Interface edits in a minibinder against a bacterial JAB1/MPN/MOV34 protein

The binder covers a helix and neighbouring loops on its target, a bacterial JAB1/MPN/MOV34 metalloenzyme domain-containing protein. This surface mixes aromatic side chains with acidic ones. All structures and binding changes described here come from computational prediction, and none is measured.

Target sequence: MTARLQLKREDLERIHRQAEAEYPAECCGILTVGAASDLSRVHPCGNIQGRLHHEDPAQYPREPRIAYFIDPKEQFDIISAAERSGGRVSGFYHSHIDCEAYFSDEDKERAMAWDEPAYADAVYFVVSVFAGKIRGSGKAFGWQSESRDFSEVESEIFE

Starting binder, a helical design of 84 residues: MTETEERFLELIEKHKDELREAWRRSSRDSEEKRIALLEEAVREIFGEDLDPEEVPELLFFILAHFIFGYEPRIKKKIAAILLS

Predicted starting complex, target first:
């Protein structure tokens, strides 16, 4: 099964507004689906990378301009609520600052749990913000079991 | 690496087979249940090596870096241990 992103335009615009508002820090969040729909719901999350970097720069050397970090408690709470409602996590999103939307080796490593994808059916949606403004709608990436690698997957925006 | 990070990596290396088995055994459960079982496993696997106050710190470290992977440098070190 190939992952794909299905998102309402108003939710895409929520992601874009978040990304612009948090520039020059990377924004981040979680996507979930309910029991009866493949249409993702958007859950904006705080990027705690800046706090962690400030508190312990030796352990967290990257600044929030080039890294994001969702609080594990926040991530767990969102995933748990989705599952209790009969749904599941469907993906994650973040912004790239002053560079293109692509899925870096770092992003790929983040998505793996050991030698398996942490969320084999999830999409990873990357948006690009240049000088505080969204550029393009974004690109979605997903795990391909055949090649054992991540590749761009279809994004469908619904009015 | 910080002293805490080095210690947690040493603990993970010491118990890597048990940790891997616990995570793999739950692979068909919901994410909520898998994470709850991981917390239980951390307490059981590392209980003699940790003060009770350290359990939340190690759980944060494992969730943040092994499962969620937000710091690739640390995730790489964990993966190298677990795949060796």
């Amino acid at each position: 099964m190939t992952a794909r992103l299905q998102l309402k335009r108003e939710d895409l615009e929520r992601i874009h507004r978040q990304a612009e508002a948090e520039y020059p820090a990377e924004c981040c969040g979680i996507l979930t689906v309910g029991a009866a729909s493949d249409l993702s719901r958007v859950h904006p999350c705080g990027n705690i990378q800046g706090r962690l970097h400030h508190e312990d720069p030796a352990q967290y050397p990257r600044e929030p301009r080039i890294a994001y970090f969702i609080d594990p408690k926040e991530q767990f709470d969102i995933i748990s609520a989705a599952e209790r409602s009969g749904g599941r996590v469907s993906g994650f999103y973040h912004s790239h600052i002053d560079c293109e939307a692509y899925f870096s080796d770092e992003d790929k490593e983040r998505a793996m749990a050991w030698d398996e994808p942490a969320y084999a059916d999830a999409v990873y949606f990357v948006v690009s913000v240049f000088a505080g403004k969204i550029r393009g709608s974004g690109k979605a990436f997903g795990w391909q079991s055949e090649s054992r690698d991540f590749s761009e997957v279809e994004s469908e925006i619904f009015e | 690496m910080t002293e805490t990070e080095e210690r947690f990596l040493e603990l993970i290396e010491k118990h890597k087979d048990e940790l891997r088995e616990a995570w793999r055994r739950s692979s068909r459960d919901s994410e909520e249940k898998r994470i709850a079982l991981l917390e239980e496993a951390v307490r059981e696997i590392f209980g003699e090596d940790l003060d009770p106050e350290e359990v939340p710190e190690l759980l944060f470290f494992i969730l943040a870096h092994f499962i969620f992977g937000y710091e690739p440098r640390i995730k790489k070190k964990i993966a190298a241990i677990l795949l060796s």

At the start, binder helices 2 and 3 meet the target helix carrying P72 and F76, while binder helices 1, 3 and 4 reach the target loop carrying W114. Each step edits the best design so far, called the template, and is compared with it.

Step 1. Variant T2S/Y70Q/R73W gives a loss in predicted affinity. In the template, loop residue Y70 lies against target Y68, F69, I70 and R110 and hydrogen-bonds to Q75, while binder R73 bonds to the backbone of target A58. The variant cannot be placed reliably, so loss of these contacts is only a plausible cause. The template stands.

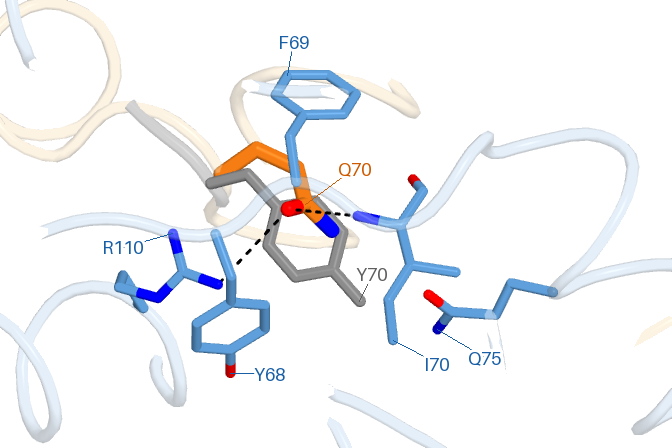
Y70Q is shown with target Y68, F69, I70, Q75 and R110, with the old side chain gray, the new one orange and target residues blue. Each close-up shows one of several predicted models, with close polar atoms joined by dashes; the discussion ignores those that don't recur across predictions.

Step 2. Think of F66L as a large upgrade to predicted binding. On helix 3, phenylalanine touches target A113 and W114, whereas leucine here touches only A113. The binder shifts, bringing its R24 onto target W114, its I67 onto target Y119 and its R34 into a hydrogen bond with the target A118 backbone. A modestly smaller hydrophobic side chain may let it settle better. F66L enters the template.

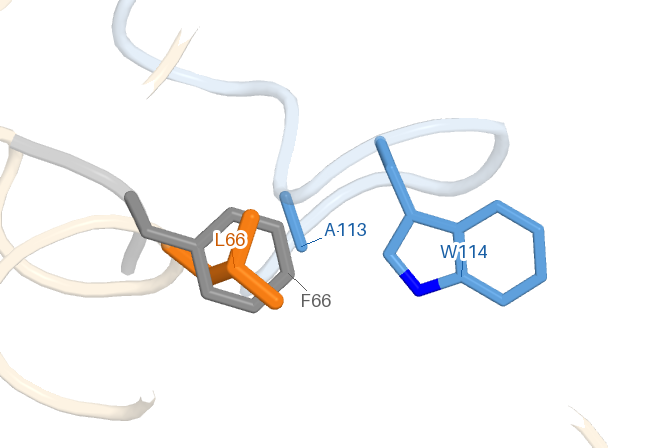
F66L is shown with target A113 and W114.

Step 3. Once L66G/K75W is made, the modelled interaction is severely undermined, and no dependable pose emerges. Glycine removes the side chain resting on target A113 and may loosen helix 3. On helix 4, tryptophan probably cannot reproduce the lysine's hydrogen bonds to the target backbone at E109 and M112. Neither edit is kept.

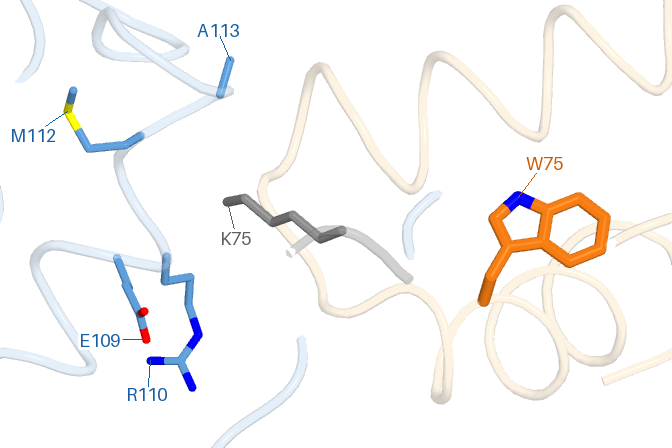
K75W, laid onto the template's pose, is shown with target E109, R110, M112 and A113.

Step 4. Variant E32G/I35F brings a gain in predicted affinity. On helix 2, isoleucine reaches only target F76, while phenylalanine spans F76, I79 and E83 and bonds to E83 through its backbone. In the preceding loop, glycine removes a negative charge close to that same glutamate. Fuller packing and reduced repulsion may both contribute, and both edits are carried forward.

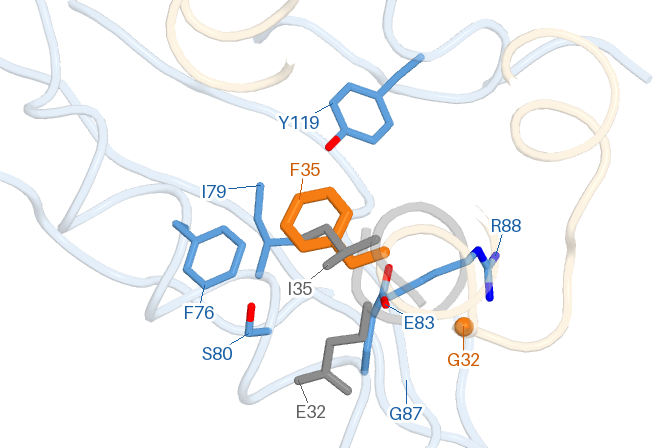
I35F and E32G are shown with target F76, I79 and E83, with the old binder laid onto the new pose.

Step 5. R34M/A36G/F68L amounts to a downgrade in predicted binding. On helix 2, M34 trades arginine's hydrogen bond to the target A118 backbone for packing against Y119, and G36 adds a backbone bond to target E83. On helix 3, L68 retains target P72 and Q75 but loses F76 and I79, suggesting that leucine underfills this site. The template is unchanged.

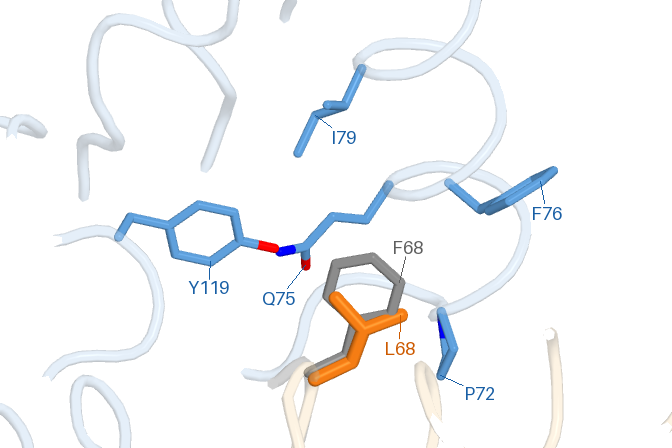
F68L is shown with target P72, Q75, F76 and I79.

Step 6. With G69L/A79S in place, the computed interaction is weakened. Loop residue L69 gains contact with target R110, and S79 on helix 4 meets target W114 as alanine does. However, nearby binder residues lose their packing against target A118, I79 and Y60. The turn may need glycine's backbone freedom, though the pair does not isolate this. Both edits are dropped.

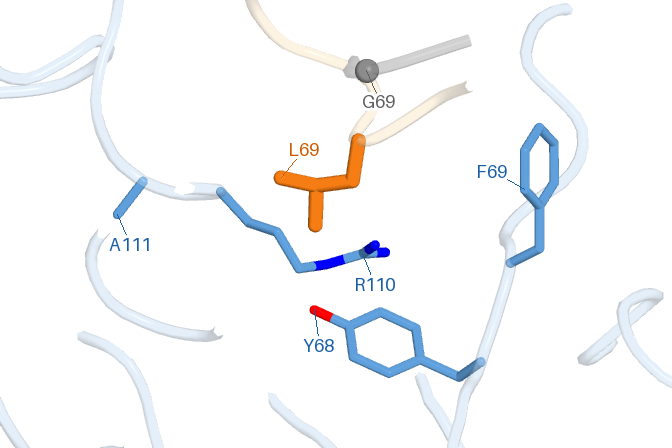
G69L is shown with target Y68, F69, R110 and A111.

Step 7. Variant E31N/L63Y shows a predicted affinity loss and is set aside. Loop position 31 has little target contact before or after, and position 63 on helix 3 meets target F76 with either side chain. These local contacts do not explain the result, although binder R73 and K75 lose hydrogen bonds farther away.

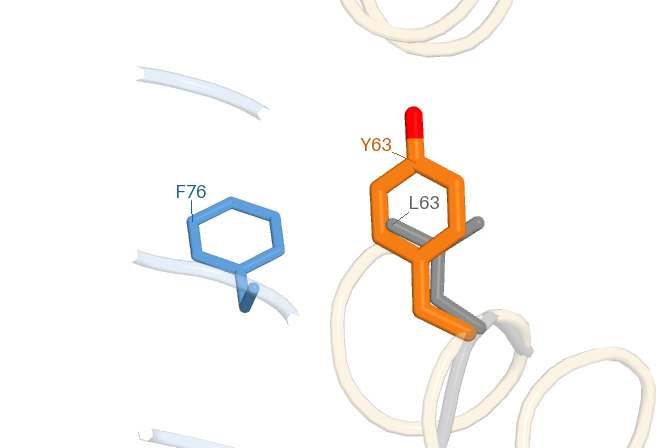
L63Y is shown with target F76.

Step 8. Think of W23V/K33R/R34S as an upgrade to modelled binding. V23 on helix 1 keeps target W114 but releases A113, R33 remains peripheral, and S34 gives up the bond to target A118 while retaining its backbone bond to E83. Binder R24 returns to target W114, and binder S27 now bonds to the target backbone at P117 and A120. Reduced bulk may let helix 1 approach this loop. All three edits join the template.

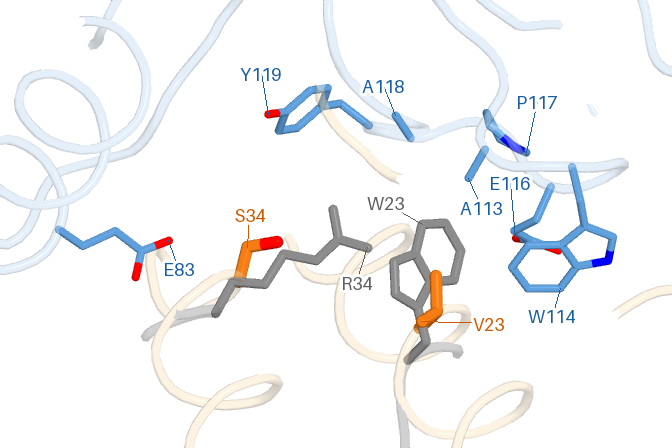
W23V and R34S are shown with target E83, A113, W114 and A118.

Step 9. Once I67M/F68L is made, the predicted interaction is greatly weakened. Position 67 moves from target Y119 to A118, and L68 again fails to reach target F76, which binder F60 also releases. Helix 3 thus appears to lose part of its hold on the target's aromatic rings. The template is retained.

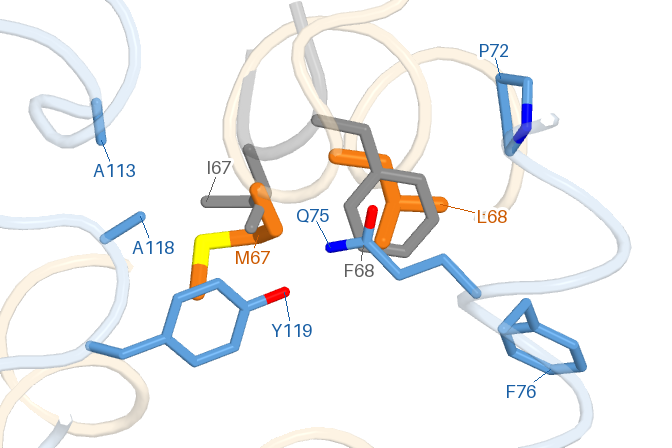
F68L and I67M are shown with target P72, Q75, F76, A118 and Y119.

Step 10. Variant F35W/F68Y produces a large loss in predicted affinity, and the binder adopts a different pose. W35 leaves target I79 and E83 for K73 and D77, while Y68 bonds to the target I70 backbone and loses F76. The larger, more polar rings may fit poorly where the phenylalanines sit. Neither is adopted.

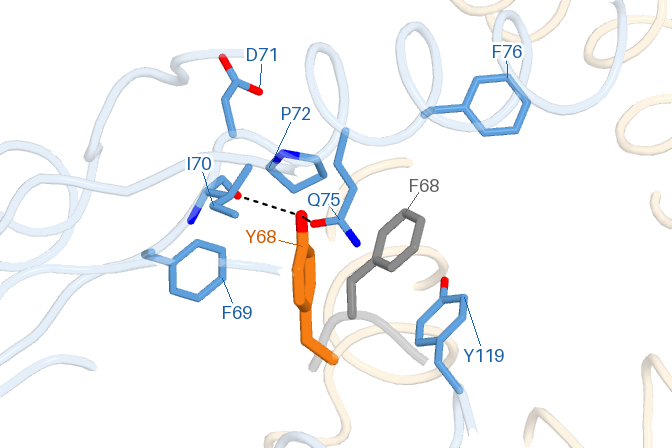
F68Y is shown with target F69, I70, P72, Q75 and F76.

Step 11. L83S is a large downgrade to predicted binding. Leucine, near the end of helix 4, lies against target W114 and D115, whereas serine makes no lasting contact. The binder shifts, and its R24 also leaves W114. As the only edit, this suggests that hydrophobic cover here helps anchor the whole binder. L83 stays.

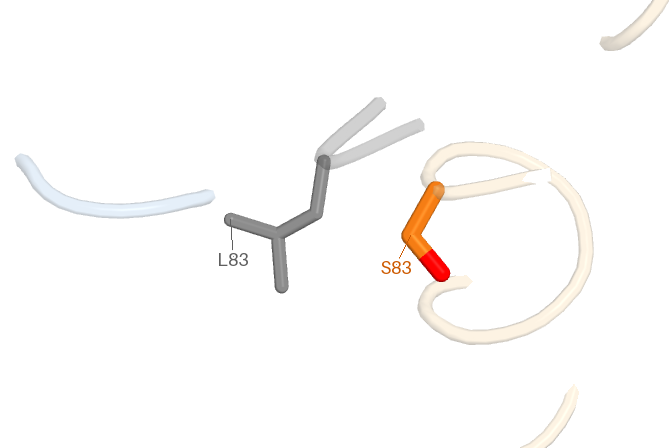
L83S is shown with the old binder laid onto the new pose and no target residue near enough to draw.

Step 12. Once L59H/A64K/I67T is made on helix 3, the modelled interaction is strengthened. H59 only grazes target F76, but K64 packs against target P72, which alanine scarcely reaches, and T67 touches target A118 as well as Y119. Binder L66 also regains target W114. Lysine's long aliphatic stem and threonine's compact branch may improve the fit, though their shares cannot be separated. The variant becomes the template.

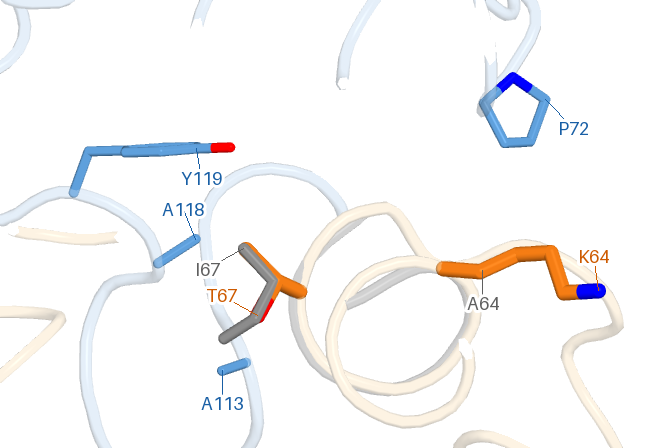
I67T and A64K are shown with target P72, A113, A118 and Y119.

Step 13. Variant R28K/F60Y/F68N gives a steep drop in predicted affinity. K28 on helix 1 loses the salt bridge to target E116, and Y60 on helix 3 exchanges packing against target F76 for a bond to the K73 backbone. N68 still touches target P72 and F76 and adds hydrogen bonds to I70 and Q75. These bonds may not repay the cost of burying polar groups. The edits are discarded.

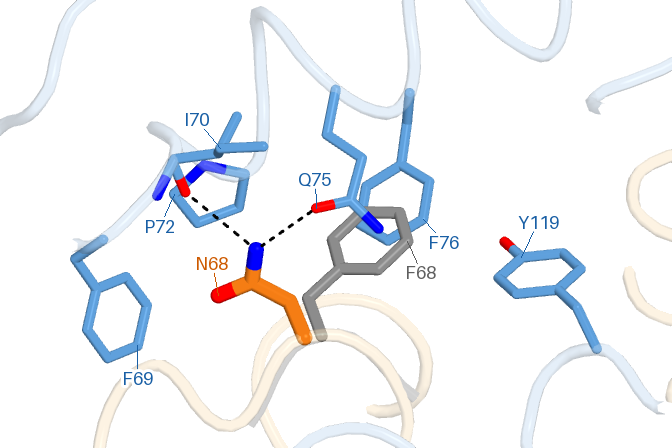
F68N is shown with target F69, I70, P72, Q75 and F76.

Step 14. Think of F35Y/A36N/K75F as a major downgrade to computed binding. In the template, F35 covers target F76 and I79, the A36 backbone bonds to target E83, and K75 bonds to the target M112 backbone. Phenylalanine's side chain cannot make that last bond, but the variant's placement is too uncertain to assign a cause. The template stands.

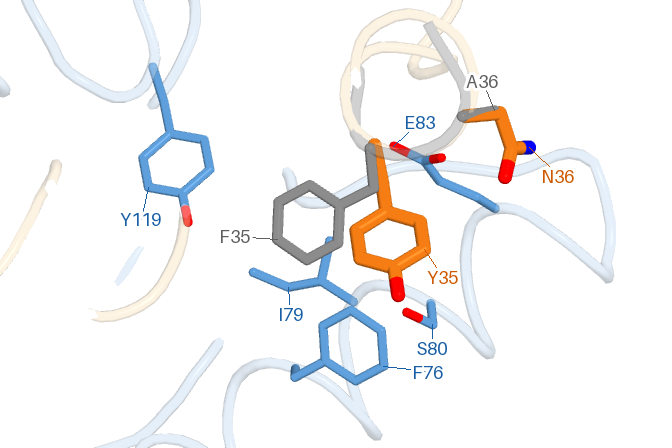
F35Y and A36N, laid onto the template's pose, are shown with target F76, I79 and E83.

Step 15. After R24K/F35V/F60I, the predicted interaction is undermined. K24 on helix 1 keeps its packing but loses the salt bridge to target E116. V35 no longer reaches target F76 or I79, and I60 keeps target F76 but loses P72. Each replacement is shorter and probably leaves the interface less complete. None is carried forward.

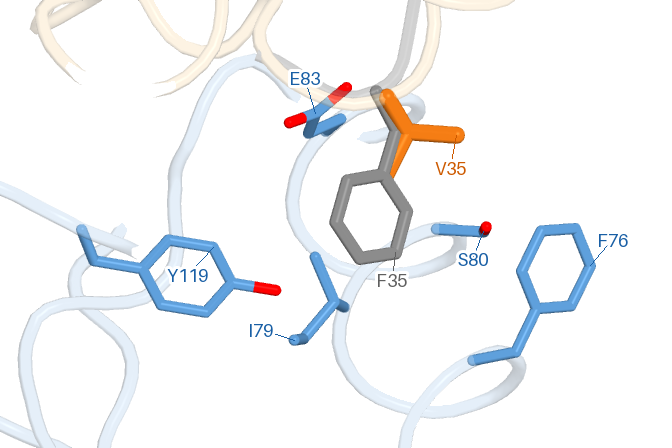
F35V is shown with target F76, I79, S80 and E83.

Step 16. Variant R24E/R33V/F68W yields a large predicted affinity loss and is not kept. E24 puts a negative charge by an acidic target loop, and the salt bridges from binder positions 24 and 28 to target E116 both disappear. V33 stays peripheral, while W68 keeps the phenylalanine's contacts and adds target I79. Charge reversal is a plausible cause, although crowding by tryptophan cannot be excluded.

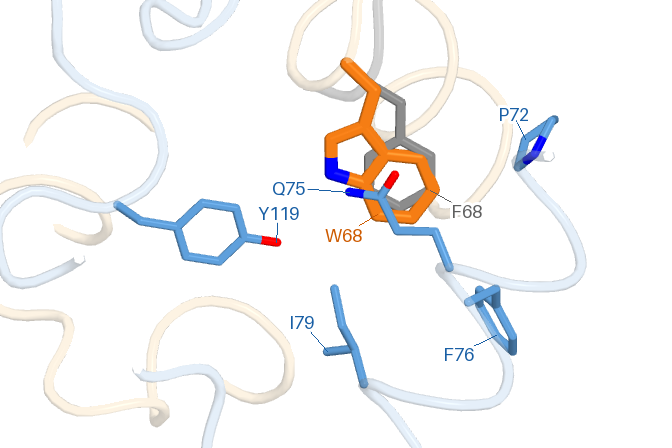
F68W is shown with target P72, Q75, F76 and I79.

Step 17. R28Y/K64G/F68D represents a severe downgrade to predicted binding, with no trustworthy pose. The edits remove the arginine paired with target E116, the lysine resting on P72 and the ring lying against P72, Q75 and F76. Burying aspartate in that largely nonpolar site is likely to be costly. The template is unchanged.

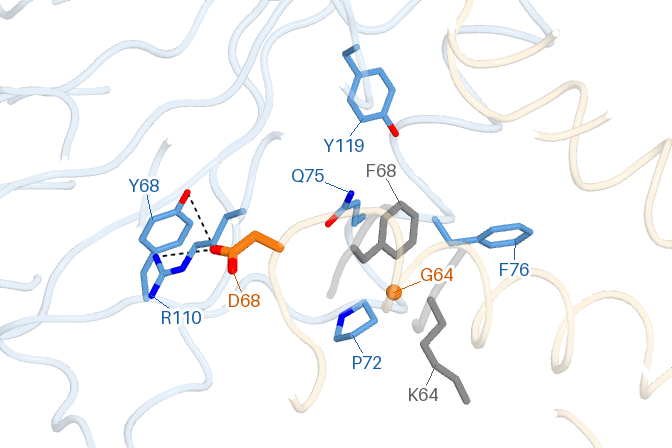
F68D and K64G are shown with target P72, Q75, F76 and Y119.

The best design overall is the template from step 12, carrying W23V/E32G/K33R/R34S/I35F/L59H/A64K/F66L/I67T. Its predicted binding is far better than that of the start, and its interface is modelled with confidence.

Final sequence: MTETEERFLELIEKHKDELREAVRRSSRDSEGRSFALLEEAVREIFGEDLDPEEVPELHFFILKHLTFGYEPRIKKKIAAILLS

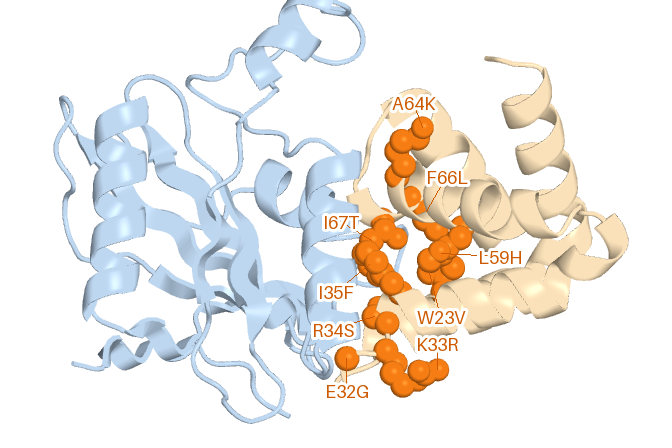
The final complex is shown with the target pale blue, the binder pale orange and side chains that differ from the start as orange spheres.

Against the target helix, the predictions favor phenylalanines at binder positions 35, 60 and 68, which together cover target P72, F76 and I79, supported by binder L63 and K64. Every variant replacing one of these rings fares worse, although always alongside other edits. Target E83 is met by the backbone of binder residues 34 to 36, and the favored designs have no acidic side chain at nearby position 32.

Around target W114, the predictions favor leucine at binder positions 66 and 83, the two preferences supported by single edits. Less directly, they favor compact residues at 23 and 67, arginines at 24 and 28 facing target E116, and donors such as S27 and K75 for the target's loop backbone. They argue against a small polar residue at 83 and, with less certainty, against an acid at 24, aromatics at 75, and replacing G69 or Y70 in the binder's turn.